# A two-helix minibinder for an Arm DNA-binding domain

The target was an Arm DNA-binding domain-containing protein from an unclassified Mucilaginibacter.

Target sequence: MVTYRVLLDTRRPKSDGTYAVIIRTTFNRKSSTSNTGVWIQKEFWCDNKSNVISTHPNHKLLNKKITEVYLKVQKSVIELEAEEDFSFDGLKDQLDGSRKAQKISNSMSFNQYANQLVAEMFAINKAGNAIIYQTATNRLMGYTNKPVLKFTEINYTFLDGFRRQLIK

Starting binder: MSEEERKRRRRRGLRIFLTVLRLLESYYKALSTFGIPDADEYEKELEKAFEKVEEEVEEVERR

The predicted pose of the binder on its target:
């Protein structure tokens, strides 16, 4: 059963002291978050009601936006469940500007990022460090046996398998 | 293979793995700058990997 919580993400404060209002979706003890696009000071958030309190000058508009995102999340979960195809990757694809996030993920793969960093190190005459990072990158890419490694493919199980191969 | 040689290979492998984890840390920071949602879950997975390395280092130091 998929469950939903609306909460203030106090772990990641913005530089202006506001926090994101997020929707946490939980299934089979795994969870994912969806941003509502609402950022508020902690003093305007009511944990018990999961909404912006009426002392905030824009509380009606902000609460409306939170509700709209909540309903969008619910609709997307229902649609994915009806197709017997629910996954948190699928939910993300449908909800949080998923096309933009996927495009960034595809254009900024781990191996592209690492190779750019290595090139920068060579360019600033840090060849020793460059070789260290290049060696590590080559070992990881050899382990995957794929030309591209996306951030969505990297989890603890993947990393644990790689670690085991490195120390056998 | 000698026990000293086995320890050396394990130490080298852990060093390579730690280097990969540091690259991933930098990579996730760059992805966060681009506004990719739910970076927290990937950071949690990375934290588990760092904790495992700490366990392995302790085990190697005990011989």
């Amino acid at each position: 059963m998929v469950t939903y919580r609306v909460l203030l993400d106090t772990r990641r404060p913005k530089s202006d002291g506001t926090y994101a209002v997020i929707i946490r979706t939980t299934f089979n003890r795994k969870s994912s978050t969806s941003n509502t696009g609402v950022w508020i000071q902690k003093e305007f958030w009511c944990d018990n009601k999961s909404n912006v309190i009426s002392t905030h000058p824009n509380h009606k508009l902000l609460n409306k936006k939170i509700t709209e995102v909540y309903l969008k999340v619910q609709k997307s979960v229902i649609e994915l469940e009806a197709e017997e195809d629910f996954s948190f990757d699928g939910l993300k694809d449908q909800l949080d500007g998923s096309r933009k996030a996927q495009k960034i993920s595809n254009s900024m793969s781990f191996n592209q990022y690492a190779n750019q960093l290595v090139a920068e190190m060579f360019a600033i005459n840090k060849a020793g460090n460059a070789i260290i990072y290049q060696t590590a990158t080559n070992r990881l890419m050899g382990y995957t046996n794929k030309p591209v490694l996306k951030f969505t493919e990297i989890n603890y199980t993947f990393l644990d398998g790689f670690r085991r191969q490195l120390i056998k | 293979m000698s026990e000293e040689e086995r320890k050396r290979r394990r130490r080298r492998g852990l060093r390579i793995f730690l280097t990969v984890l540091r690259l991933l840390e930098s990579y996730y920071k760059a992805l966060s700058t681009f506004g990719i949602p739910d970076a927290d879950e990937y950071e949690k997975e990375l934290e588990k990997a760092f904790e495992k390395v700490e366990e392995e280092v302790e085990e190697v130091e005990r011989r």

All structures here were computed, and every statement about binding is a prediction from a modeled interface, not a measurement.

## The middle of helix 1

The first design, Ile16→Asn/Asp40→Asn, gave a large predicted loss against its parent, the starting binder. Ile16 had packed against the target's Ala136, Arg139 and Leu166, which asparagine only grazed, and the binder shifted. Position 40 had no steady contact in either form, so losing the hydrophobic side chain at 16 was the likelier cause.

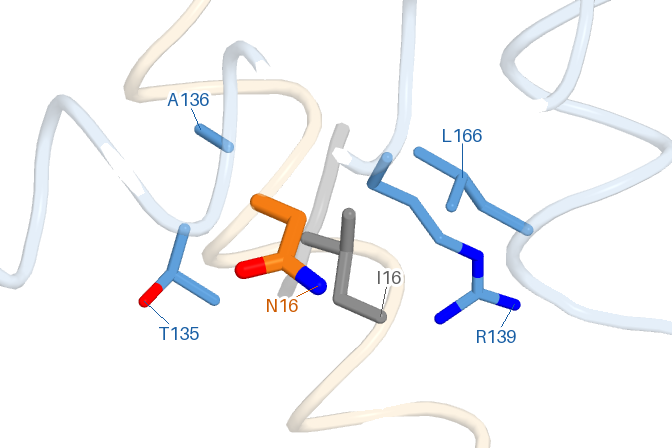
Ile16→Asn near the target's Thr135, Ala136, Arg139 and Leu166, with the old side chain gray, the new one orange and target residues blue. Each close-up shows one of several predicted models, with close polar atoms joined by dashes; a bond that most other predictions lack is treated as absent in the text.

Leu23→Met/Tyr27→Arg left the prediction essentially unchanged, and the parent was kept. Methionine retained leucine's contacts with the target's Phe110 and Tyr133 and added Ala114 and Leu117. Arginine still lay against Tyr113 and Phe151 but gave up tyrosine's hydrogen bonds to the Met108 and Phe110 backbone, forming one with Tyr113 instead. In the shifted pose, these changes may have canceled.

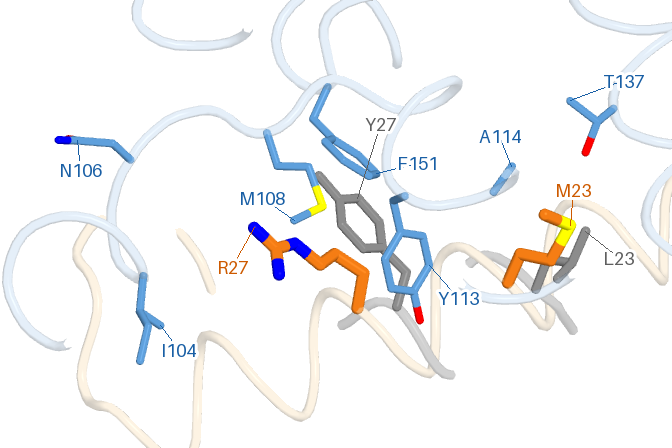
Leu23→Met and Tyr27→Arg, with target residues including Met108, Tyr113, Ala114 and Phe151.

## Helix 2 and its partners on helix 1

With Phe17→Tyr/Glu45→Met, the predicted effect was positive, and this design became the parent. Tyrosine kept the ring's packing on the target's Leu159, Phe162, Arg163 and Leu166 and added a hydrogen bond to the Leu159 backbone. Glu45 had touched Asn155 and hydrogen-bonded to the Tyr156 backbone, whereas methionine packed across Ile154, Asn155, Tyr156 and Leu159. A flexible nonpolar chain plausibly suited that largely hydrophobic patch, although the two mutations were never separated.

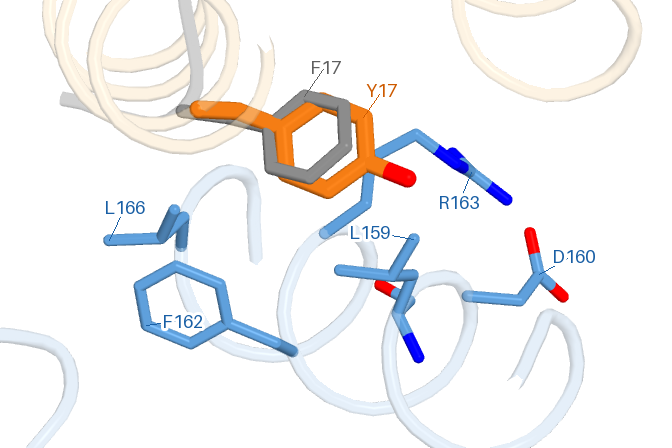
Phe17→Tyr among the target's Leu159, Asp160, Phe162, Arg163 and Leu166.

Ala49→Val/Glu56→Asp came out level with the parent and was set aside. Valine added the target's Leu159 to alanine's contact with Tyr156, while aspartate preserved the salt bridge to Arg163 and touched Ile167. Both were conservative changes that left the local chemistry much as it had been.

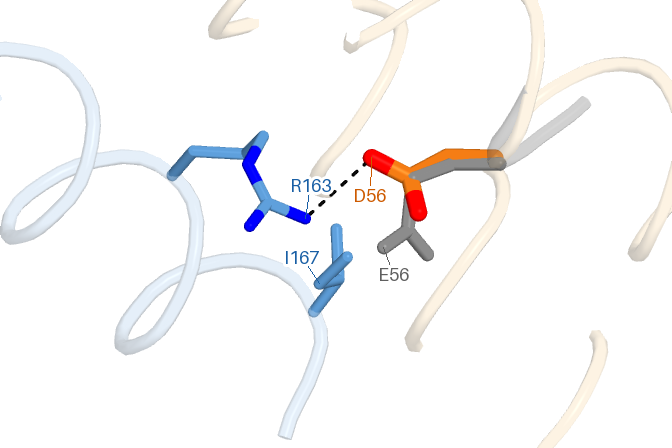
Glu56→Asp beside the target's Arg163 and Ile167, with the old binder laid onto the new pose.

For Phe34→His/Glu56→Ala, the predicted effect was neutral, so the parent stayed. The pose shifted, and position 34 moved from the target's Gly97, Ser98 and Ala101 to Val6 and Tyr70. Alanine at 56 could not form the salt bridge to Arg163, suggesting that the bridge was dispensable, unless the histidine compensated.

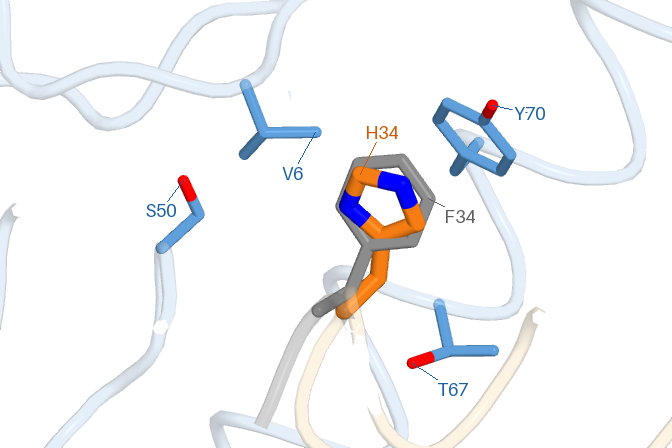
Phe34→His near the target's Val6, Ser50, Thr67 and Tyr70, with the old binder laid onto the new pose.

A large predicted loss followed Leu23→Lys/Glu56→Tyr. In this parent, Leu23 sat among the target's Phe110, Ala114, Leu117 and Tyr133, and lysine kept only Tyr133. Tyrosine at 56 packed on Arg163 and Ile167 without a salt bridge. Since an earlier design had tolerated losing that bridge, I suspected the charge placed in a hydrophobic pocket that had accepted methionine.

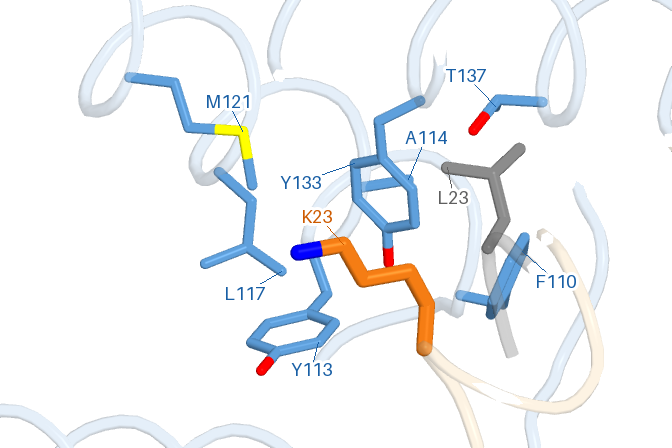
Leu23→Lys, with target residues including Phe110, Ala114, Leu117 and Tyr133.

Arg9→Lys/Lys48→Arg made no appreciable predicted difference and was not adopted. Lysine lost Arg9's hydrogen bond to the target's Lys168 backbone, while arginine at 48 rested on Tyr156 as lysine had. Both swaps conserved charge, and that hydrogen bond apparently counted for little.

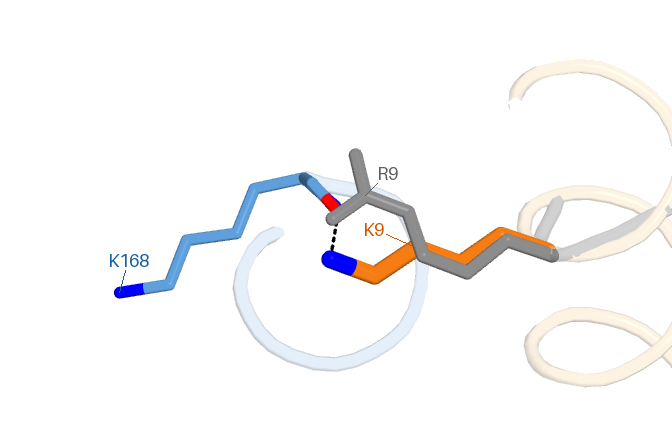
Arg9→Lys near the target's Lys168, with the old binder laid onto the new pose.

The predicted effect of Gly13→Trp/Met45→Tyr was negative. Tryptophan packed on the target's Arg163, Leu166 and Ile167, where glycine had made little contact, but the binder's Arg10 came off Ile167. Tyrosine kept methionine's partners and added a hydrogen bond to the Ile154 backbone. The added contacts did not explain the loss, though either ring may have been too bulky.

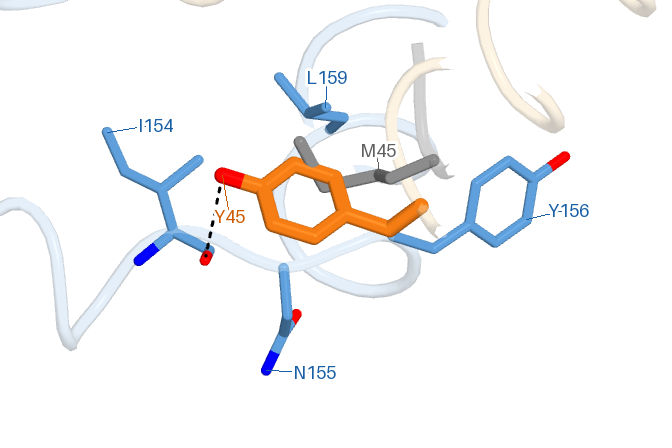
Met45→Tyr against the target's Ile154, Asn155, Tyr156 and Leu159.

Leu21→Ile/Lys52→Arg produced a predicted loss. Leucine had packed on the target's Leu159, which the β-branched isoleucine scarcely reached. Arginine at 52 remained close to the like-charged Arg163. The binder's Tyr17 also lost its hydrogen bond and its contact with Phe162, and Glu56 its salt bridge, suggesting a disturbance across this whole patch.

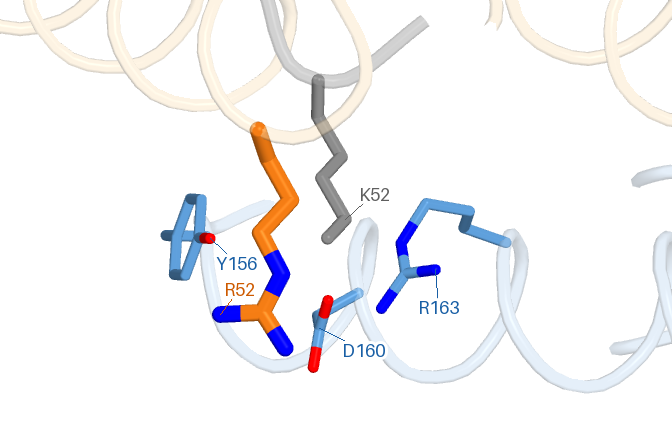
Lys52→Arg near the target's Tyr156, Asp160 and Arg163.

Leu21→Met/Lys48→Glu brought a large predicted loss. Methionine still touched the target's Leu159 and glutamate still touched Tyr156, while the binder's Tyr17 lost its hydrogen bond. So small a change in contacts hardly explained the result. Position 21 may have needed leucine's shape, or position 48 may have favored the positive charge shared by lysine and arginine.

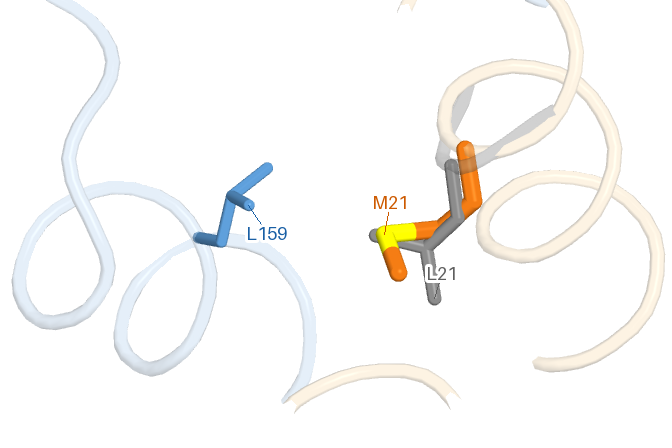
Leu21→Met beside the target's Leu159.

## Along the length of helix 1

Arg10→Glu/Leu31→Lys was neutral in the prediction, and the parent stood. Position 10 packed on the target's Ile167 with either charge. Lysine at 31 gave up leucine's contact with Ser105 and only brushed Ile104 and Asn106. The binder's Tyr17 again lost its hydrogen bond, so that bond alone was unlikely to explain the earlier losses.

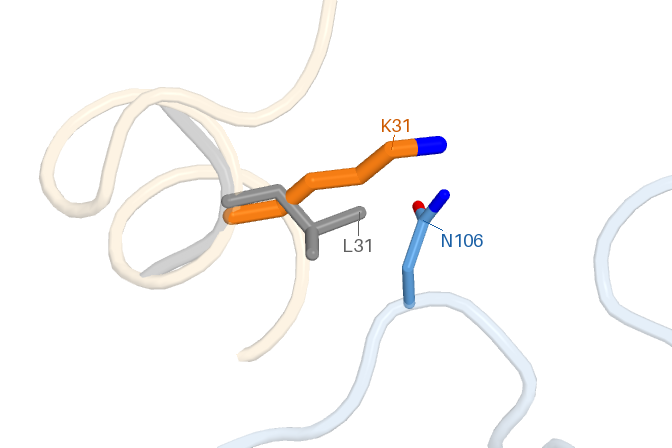
Leu31→Lys near the target's Asn106, with the old binder laid onto the new pose.

For Leu24→Arg/Lys52→Arg, the predicted effect was strongly negative. The complex could not be modeled with confidence, so the new contacts were unknown. Leu24 had nestled among the target's Phe110, Phe151, Ile154 and Leu159, an unfavorable place to bury a charge. Lys52→Arg had already appeared in a milder loss, which pointed to position 24 for the additional damage.

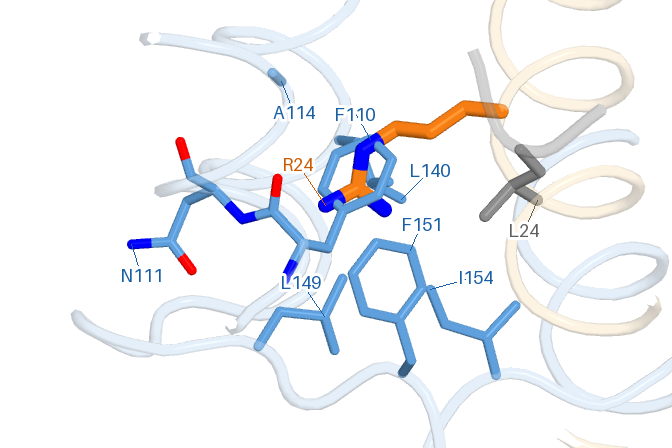
Leu24→Arg laid onto the parent's pose, with target residues including Phe110, Leu140, Phe151 and Ile154.

Leu14→Arg/Ala49→Gly resulted in a predicted loss. Leu14 had packed on the target's Ile167 and Ala49 on Tyr156, and both replacements made only glancing contact. The binder's Leu21 also left Leu159, and Tyr17 left Leu166. Thinner hydrophobic packing was a plausible cause, and glycine may also have destabilized helix 2.

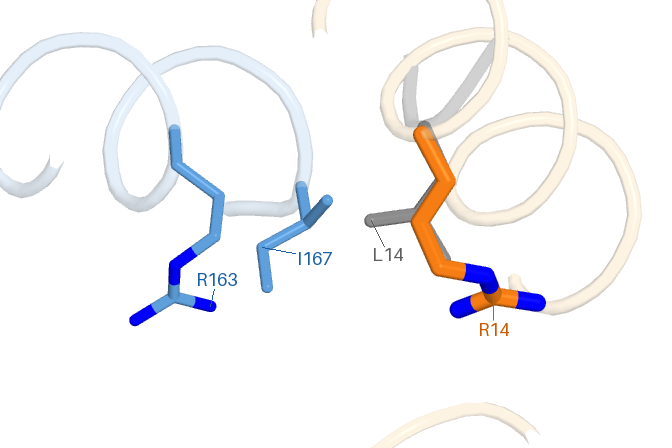
Leu14→Arg near the target's Arg163 and Ile167.

With Gly13→Tyr/Lys52→Trp, the predicted effect was negative. Tyrosine packed on the target's Leu166 and Ile167, and tryptophan stayed against Arg163 while removing the like-charge pairing. However, the binder's Arg10 and Leu14 both lost Ile167, and Arg9 lost its hydrogen bond to Lys168. As with tryptophan at 13, a ring replacing glycine may have displaced its neighbors.

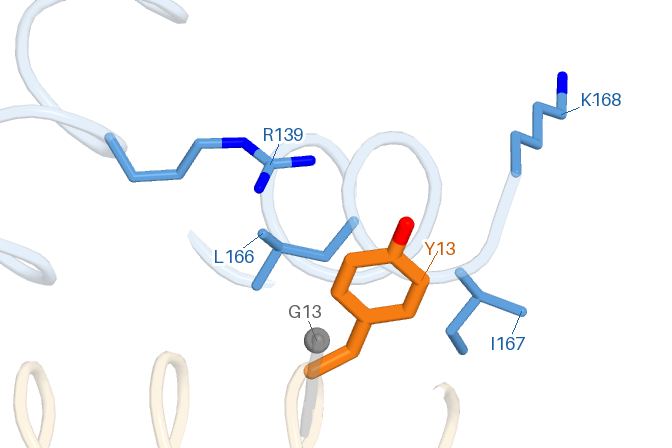
Gly13→Tyr beside the target's Arg139, Leu166, Ile167 and Lys168.

## The ends of helix 1

Leu31→Met/Phe34→Glu yielded a predicted gain and became the parent. The pose shifted, and methionine lay along the target's Ile104, Ser105 and Asn106, where leucine had packed only on Ser105. Glutamate abandoned phenylalanine's contacts with Gly97, Ser98 and Ala101 and just reached Ile104. A flexible, uncharged side chain may have fitted this loop better than leucine or lysine, but the benefit could also have come from position 34.

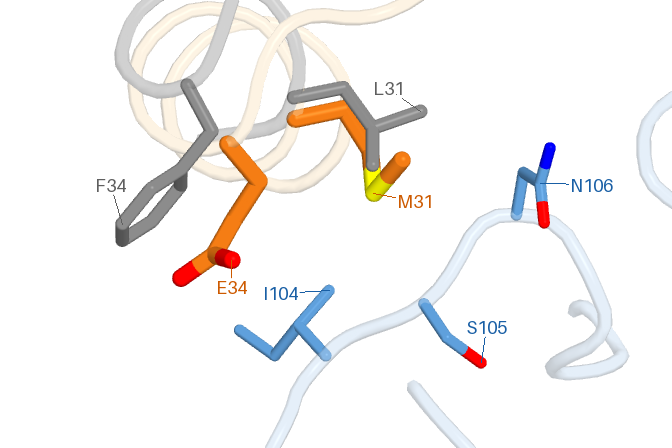
Leu31→Met and Phe34→Glu by the target's Ile104, Ser105 and Asn106, with the old binder laid onto the new pose.

Arg10→Ile/Glu43→Leu gave a predicted gain and was carried forward. Isoleucine packed on the target's Ile167, as arginine had, and position 43 had no steady target contact before or after. The pose shifted: the binder's Tyr17 regained its hydrogen bond and Glu34 settled on Ile104, while Met31 lost Ser105 and Asn106. A nonpolar partner may have suited Ile167 better than either charged one, but the contacts did not establish the cause.

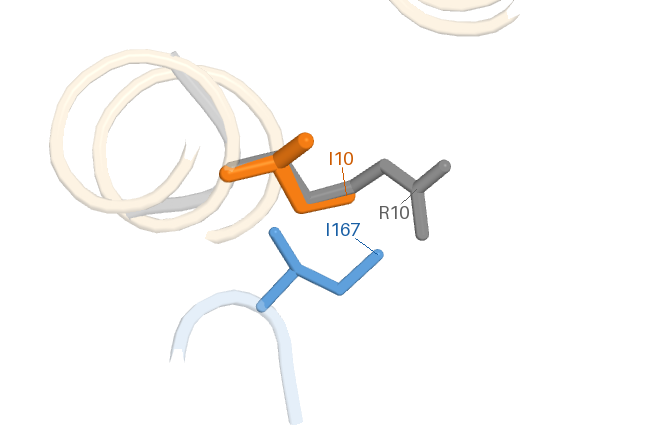
Arg10→Ile against the target's Ile167, with the old binder laid onto the new pose.

## The interface as a whole

That design was the best overall, with a confidently modeled interface and a large predicted gain over the start. It carried Arg10→Ile/Phe17→Tyr/Leu31→Met/Phe34→Glu/Glu43→Leu/Glu45→Met.

Final binder: MSEEERKRRIRRGLRIYLTVLRLLESYYKAMSTEGIPDADEYLKMLEKAFEKVEEEVEEVERR

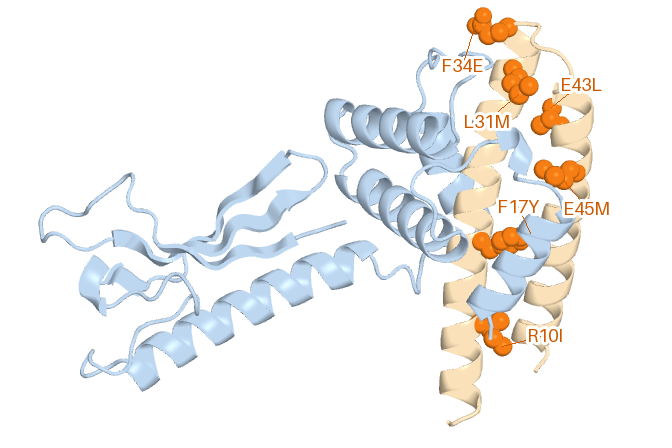
The final complex, with the target pale blue, the binder pale orange and side chains that differ from the start as orange spheres.

Because mutations came in pairs, preferences at single positions remained inferences. The predictions favored a hydrophobic face on helix 1: Ile16 against the target's Ala136 and Leu166, an aromatic ring at 17 against Leu159 and Phe162, leucine or methionine at 23 against Phe110 and Tyr133, and Leu24 against Phe151 and Ile154. The binder's Thr19 and Val20, never varied, packed around the target's Ala136.

Around that core, the predictions favored nonpolar residues at binder positions 10 and 14 for the target's Ile167, Leu21 and Met45 for Leu159, and Met31 with Glu34 for the Ile104 loop. On helix 2 they favored keeping lysine or arginine at 48, alanine or valine at 49, and lysine at 52. The hydrogen bond from Arg9 and the salt bridge from Glu56 seemed less important.

The changes to avoid, by these predictions, were bulky rings at 13, glycine at 49, replacing Leu21 or combining that with a negative charge at 48, and polar or charged side chains at 16, 23 and 24.